Side-chain replacements in a nanobody designed against calmodulin

The target was calmodulin from Entamoeba histolytica, possibly a single domain of it.

Target sequence: MTEEELRQVFDIFAFEGTDYITTVSLKRVMTTLGEKLTNEEINAMIKEADTDKDGKISFEEFKRVVTSE

Starting nanobody, numbered sequentially along the chain: EVQLVESGGGLVQTGGSLRLSCTASGSLFRVNPMGWYRQVPGTQYELVAGIPFLDFKKYEDSVKGRFTISRDNAKNTLYLQMNSLKPEDTGMYYCAGTDVDTPLTSWGQGTQVTVSS

Here is the predicted structure of the unmutated complex.
């Protein structure tokens, strides 16, 4: 994936008006995609990608996870 | 539209192993939610294992510790490694994936898994 493609995908998940994926925005998008996830699962997804432990996923963190080997 | 092609099903004895593969088209494979579902004839489909977001993995309770879901982004391939198979694992196994930018879920044609006692 190019950086432009990564940004476009990140923007699908990001909370409107911010540059972060939050539990609110992630749950909303996952529901739209038809995924039936609990609040606990959503929190766990954020926690796995949240390196700086601020409770949300930055573009840098998202990019690292998507591009990691 | 995501196109999905499954393989790897077959007949095995109890305690045996199978590895299912699902090859997907498209450049967004790594970020798309994907999963394996199964149906025993006369029952509803049930999620066996899934990757709903990034590398987060979830499993049906009955397969935890025996099945492993993974994906190889270089090959656009989703795997289900099935170990310690039981007769109750018998069923038709389907790969499903959802395109995140045009939310549309696609299903494969299915691959039969039969576990003999």
């Amino acid at each position: 994936m190019t950086e432009e493609e990564l940004r476009q995908v990140f923007d699908i998940f990001a909370f409107e008006g911010t540059d972060y994926i939050t539990t609110v925005s992630l749950k909303r998008v996952m529901t739209t995609l038809g995924e039936k996830l609990t609040n606990e699962e959503i929190n766990a997804m954020i926690k796995e990608a949240d390196t700086d432990k601020d409770g949300k996923i930055s573009f840098e963190e998202f990019k690292r996870v998507v591009t990691s080997e | 539209e995501v196109q999905l092609v499954e393989s790897g099903g077959g007949l095995v004895q109890t305690g045996g192993s199978l590895r299912l593969s699902c090859t997907a088209s498209g450049s967004l494979f790594r970020v798309n939610p994907m999963g394996w579902y199964r149906q025993v004839p006369g029952t509803q489909y049930e999620l066996v294992a899934g990757i709903p977001f990034l590398d987060f993995k979830k499993y049906e309770d009955s397969v935890k510790g025996r099945f492993t879901i993974s994906r190889d982004n270089a090959k656009n391939t989703l795997y289900l490694q099935m170990n310690s198979l039981k007769p109750e694992d018998t069923g038709m196994y389907y790969c499903a994936g959802t395109d995140v930018d045009t939310p549309l879920t696609s299903w494969g044609q299915g691959t039969q898994v039969t576990v003999s006692s």

All structures and binding effects described here were computed, not measured, and may be mistaken.

Round 1 made the replacement D55R in CDR2, where the aspartate had only grazed target E48 and V65. The variant ranked higher and became the incumbent. R55 lay against target V65 and E69, hydrogen-bonded to S68 and the V65 backbone, and formed a salt bridge with E69. Binder N73 also gained a hydrogen bond to E69, while binder R30 lost its bond to the S68 backbone. A long, positive side chain probably suited the target's acidic C-terminus better than a short, negative one.

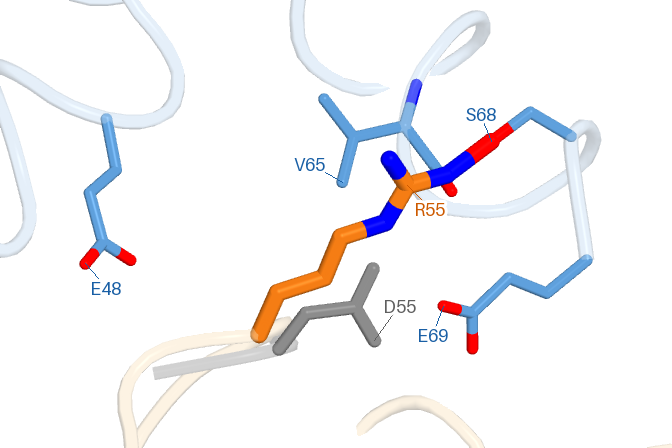
D55R beside target E48, V65, S68 and E69, with the old side chain gray, the new one orange and target residues blue. Each close-up shows one of several predicted models, with close polar atoms joined by dashes; some don't hold up in repeat predictions, and the text doesn't count them.

Round 2 tested F56D in CDR2. The phenylalanine had rested on target E41, A44, M45 and E48, with its backbone hydrogen-bonded to E48. This design ranked far lower. It could not be placed reliably on the target, but exchanging a broad ring for a negative charge near glutamates plausibly cost packing and added repulsion.

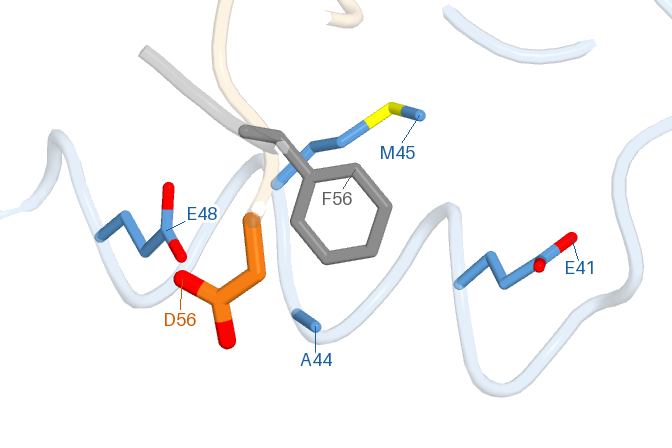
F56D, overlaid on the earlier design's pose, with target E41, A44, M45 and E48.

Round 3 tried F56Y at the same site on the target's E41 to E48 stretch. The ranking was essentially unchanged, so F56 stayed. Tyrosine reproduced the phenylalanine's contacts, suggesting that the ring mattered and the hydroxyl added little.

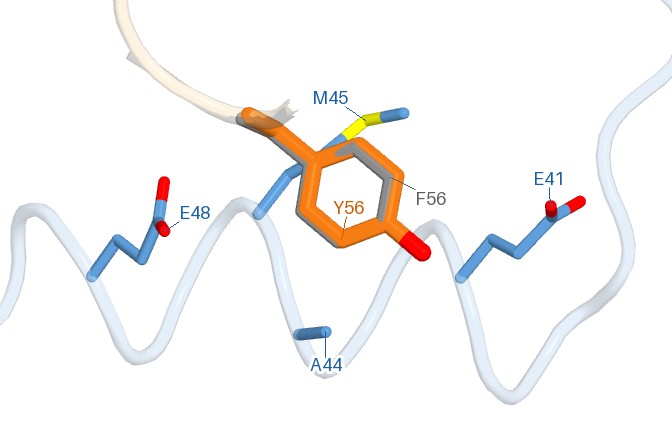
F56Y with target E41, A44, M45 and E48.

Round 4 combined S27G, R55G and V100L. S27 in CDR1 had brushed target M1, R55 had engaged target V65, S68 and E69, and V100 in CDR3 had leaned on target F13. By the score the variant was far inferior. No dependable complex was modelled; losing the arginine and loosening the loops with glycine may both have contributed.

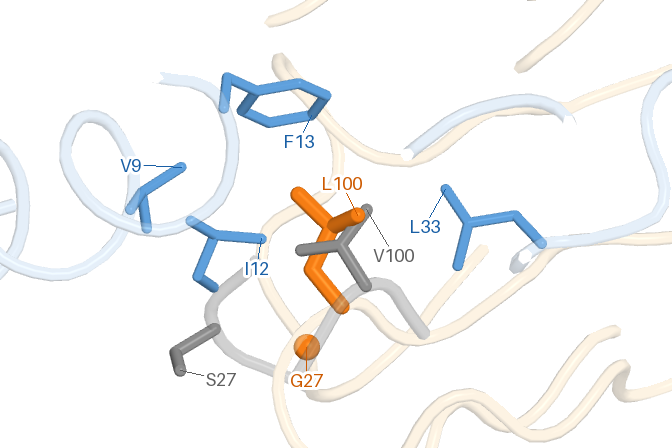
V100L and S27G, shown with target V9, I12, F13 and L33.

Round 5 applied S27R alone to the serine that skimmed target M1. The design ranked about level with the incumbent and was not kept. R27 formed a salt bridge with target E5, perhaps too exposed to water to contribute much.

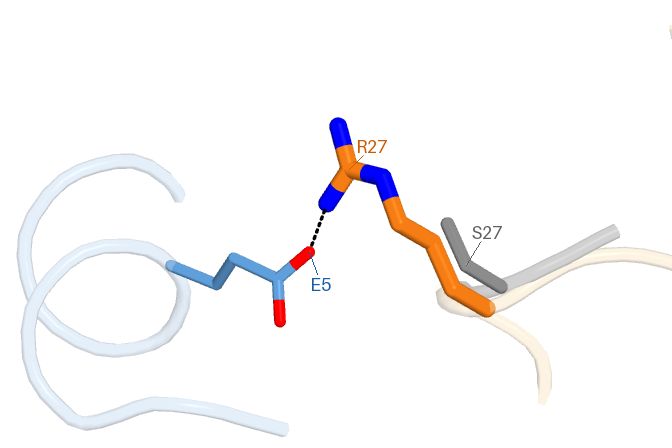
S27R with target E5.

Round 6 brought together R30Y, R55T and F56W. R30 in CDR1 had contacted target M1 and V66 and hydrogen-bonded to the V66 backbone, while R55 held the target's C-terminus and F56 covered the helix around target M45. The combination ranked lower. Its placement was uncertain, and no single replacement could be blamed.

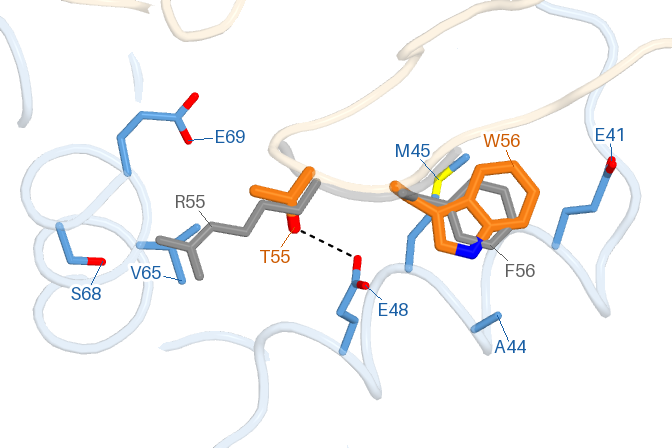
F56W and R55T with target E41, A44, M45, E48, V65, S68 and E69.

Round 7 introduced L54T in CDR2, where leucine had nestled against target F62 and V65. The result ranked far below the incumbent. Although no trustworthy pose emerged, a shorter, polar side chain probably fitted this hydrophobic patch poorly.

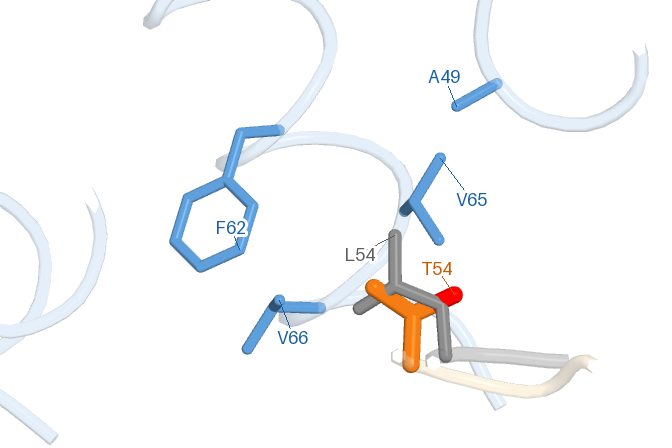
L54T with target A49, F62, V65 and V66.

Round 8 changed each CDR through V31A, K58E and V100Y. V31 had touched target V9 and V66, K58 had lain on target L37 and paired with E41, and V100 had met target F13. The variant was far inferior by the score, with no reliable pose. Lost packing at 31, charge repulsion at 58 and crowding at 100 were all possible causes.

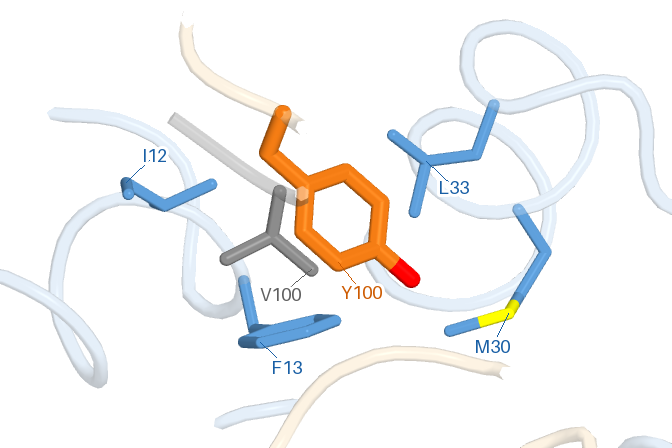
V100Y, overlaid on the earlier design's pose, with target I12, F13, M30 and L33.

Round 9 tested D101L in CDR3, where the aspartate had scarcely reached target I12. This design ranked far higher and became the incumbent, carrying D55R with it. L101 packed against target Q8 and I12, and binder V100 gained contact with target V9, although binder R55 no longer lay against target E69. Leucine likely extended the hydrophobic interface where a charge had been costly to bury.

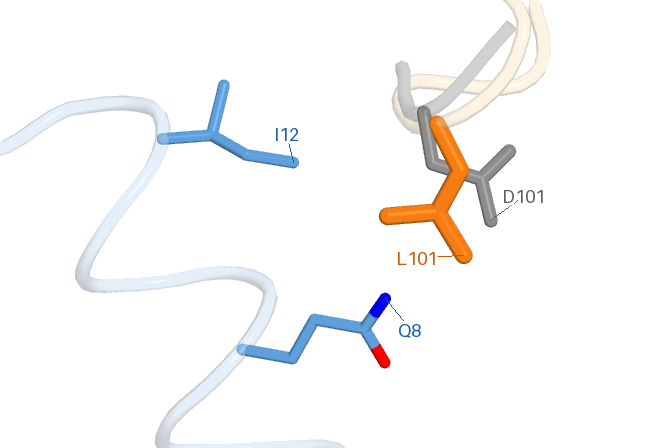
D101L with target Q8 and I12.

Round 10 comprised P52N, K58H and V100I. P52 in CDR2 had sat against target E35, L37 and M45, K58 against target L37 and E41, and V100 against target V9 and F13. The set ranked far lower. I100 kept the valine's partners, but N52 met target M30 instead, H58 made no lasting contact, and binder F53 exchanged target M45 and I57 for F62. A disturbed CDR2 and the missing salt bridge may together explain the drop.

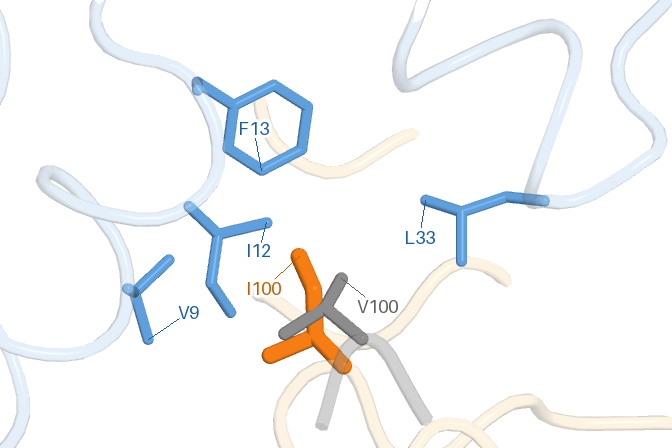
V100I with target V9, I12, F13 and L33.

Round 11 made the CDR3 replacement P103G, at a proline that had rested on target L33. The score hardly distinguished the designs, and proline was retained. Glycine only grazed L33, and binder L101 lost contact with target I12; the contacts did not explain why this cost so little.

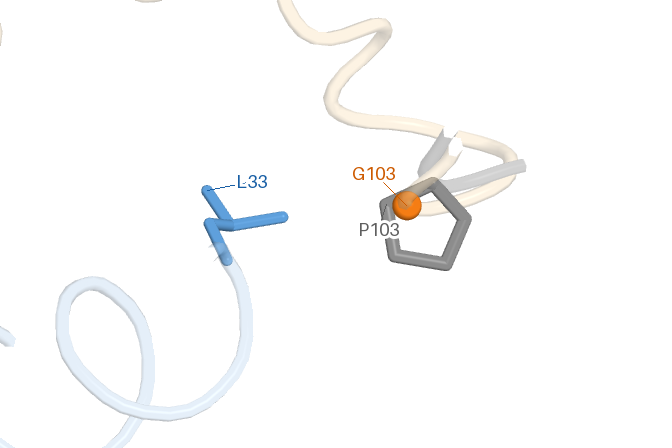
P103G with target L33.

Round 12 examined R30Y alone, where arginine had touched target M1 and V66 and bonded to the V66 backbone. The variant ranked lower. Tyrosine kept the packing but not the hydrogen bond, and binder P52, K58 and V100 lost contact with target E35, L37 and V9, respectively. The arginine's bond may have helped seat the whole nanobody.

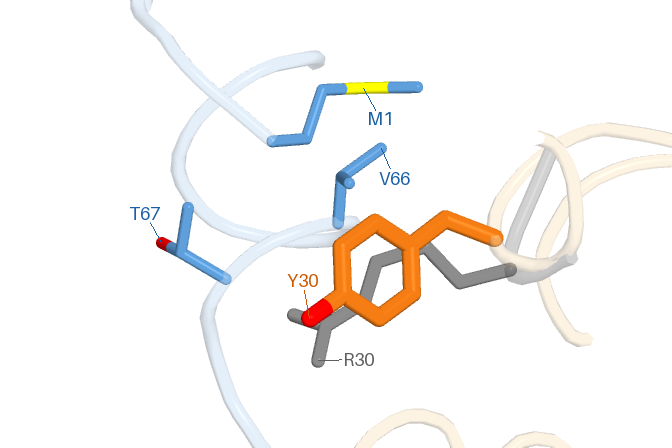
R30Y with target M1, V66 and T67.

Round 13 joined R55N, F56W and L101Y. R55 had hydrogen-bonded to target V65 and S68, F56 had covered target E41, A44, M45 and E48, and L101 had touched target Q8 and I12. By the score this design was inferior. W56 preserved the ring's contacts, and Y101 bonded to target Q8 while packing against V9 and I12, but N55 hardly reached the target. Losing the arginine's bonds was a plausible cause, though it was not isolated.

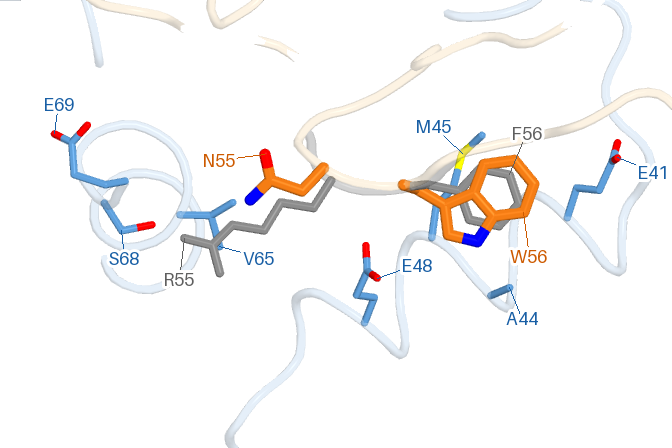
F56W and R55N with target E41, A44, M45, E48, V65, S68 and E69.

Round 14 grouped S27R, M34L and F56Y. In the incumbent, S27 hydrogen-bonded to target E5, M34 in CDR1 had no persistent target contact, and F56 lay on the helix around target M45. The variant was superior by the score and became the incumbent with all three replacements. R27 formed a salt bridge with E5, L34 also lacked a stable target contact, and Y56 kept most of the ring's packing. S27R and F56Y had each been neutral in an earlier background, so an internal effect of L34 or a joint effect was possible, but neither was established.

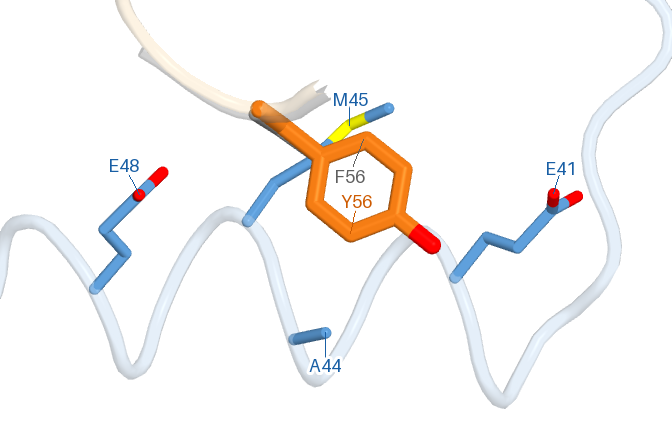
F56Y with target E41, A44, M45 and E48.

Round 15 tested F53L in CDR2, whose ring had sat among target F13, L26, M30, M45 and I57. It ranked lower. Leucine retained F13, M30 and M45 but missed L26 and I57, and binder P52 lost target M45. The smaller side chain apparently underfilled this hydrophobic pocket.

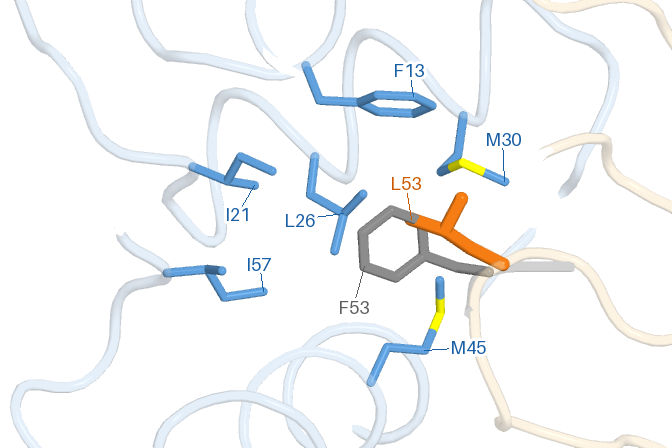
F53L with target F13, I21, L26, M30, M45 and I57.

Round 16 applied L101V to the leucine lying on target Q8 and I12. The two designs ranked about equally, and leucine remained. Valine only brushed those residues, suggesting that the gain in round 9 owed much to removing the aspartate.

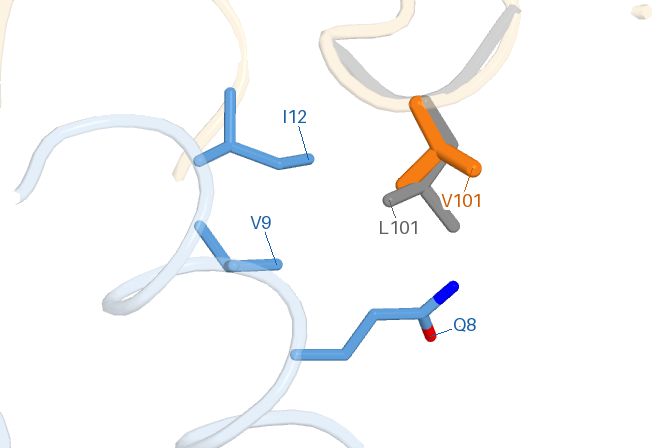
L101V with target Q8, V9 and I12.

Round 17 made the reversal Y56F, where tyrosine had contacted target E41, A44 and M45 and bonded through its backbone to E48. The rank scarcely moved, so Y56 was kept. Phenylalanine held these contacts and added packing on E48, again implying that the hydroxyl was dispensable.

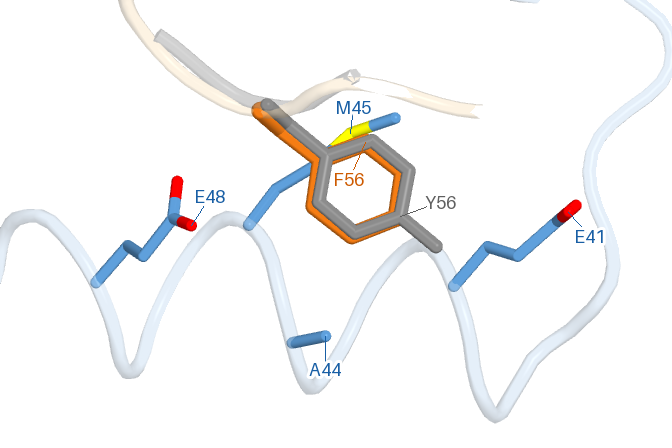
Y56F with target E41, A44, M45 and E48.

Round 18 combined R30L and P33S in CDR1 with T105W in CDR3. R30 had engaged target M1 and V66, P33 had rested on target L33 and E35, and T105 had skimmed target L33. The design ranked far lower. S33 hydrogen-bonded to target E35, and W105 packed against E35 and bonded to the target L33 backbone. However, L30 lacked the bond to target V66, and binder L28, P52 and P103 lost packing. These losses presumably outweighed the new contacts, although the replacements could not be judged separately.

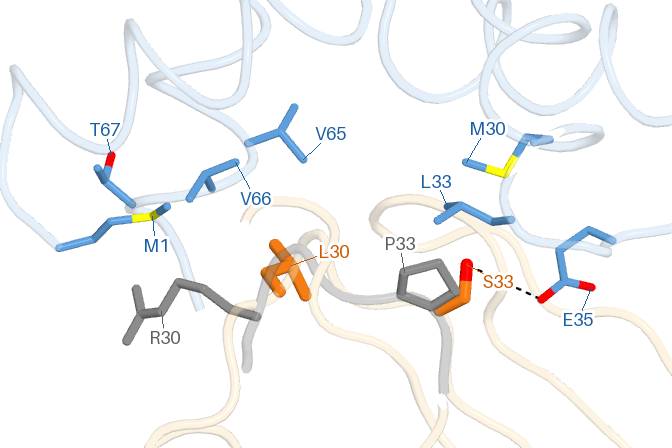
R30L and P33S with target M1, M30, L33, E35, V65, V66 and T67.

The best design was the incumbent from round 14, carrying S27R, M34L, D55R, F56Y and D101L. It ranked far higher than the starting nanobody, and its interface was predicted with confidence.

Final sequence: EVQLVESGGGLVQTGGSLRLSCTASGRLFRVNPLGWYRQVPGTQYELVAGIPFLRYKKYEDSVKGRFTISRDNAKNTLYLQMNSLKPEDTGMYYCAGTDVLTPLTSWGQGTQVTVSS

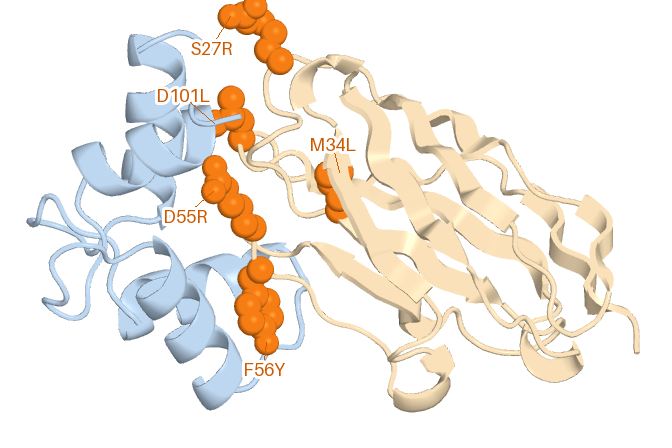
The whole final complex, with the target pale blue, the binder pale orange and side chains that differ from the start as orange spheres.

Overall, the predictions favored a hydrophobic CDR2, with F53 filling the pocket lined by target F13, L26, M30, M45 and I57, L54 against target F62 and V65, and phenylalanine or tyrosine at 56 over target A44 and M45. Around this core they favored arginines at binder 30 and 55, hydrogen-bonding to the target's C-terminal segment, and leucine or valine at 101 near target I12. Binder V31, P33, P52, K58 and V100 appeared worth keeping, although they were changed only in combinations. The predictions disfavored aspartate at binder 55, 56 or 101, a small polar residue at 54, a smaller side chain at 53, and loss of the hydrogen bond from 30 to the target backbone.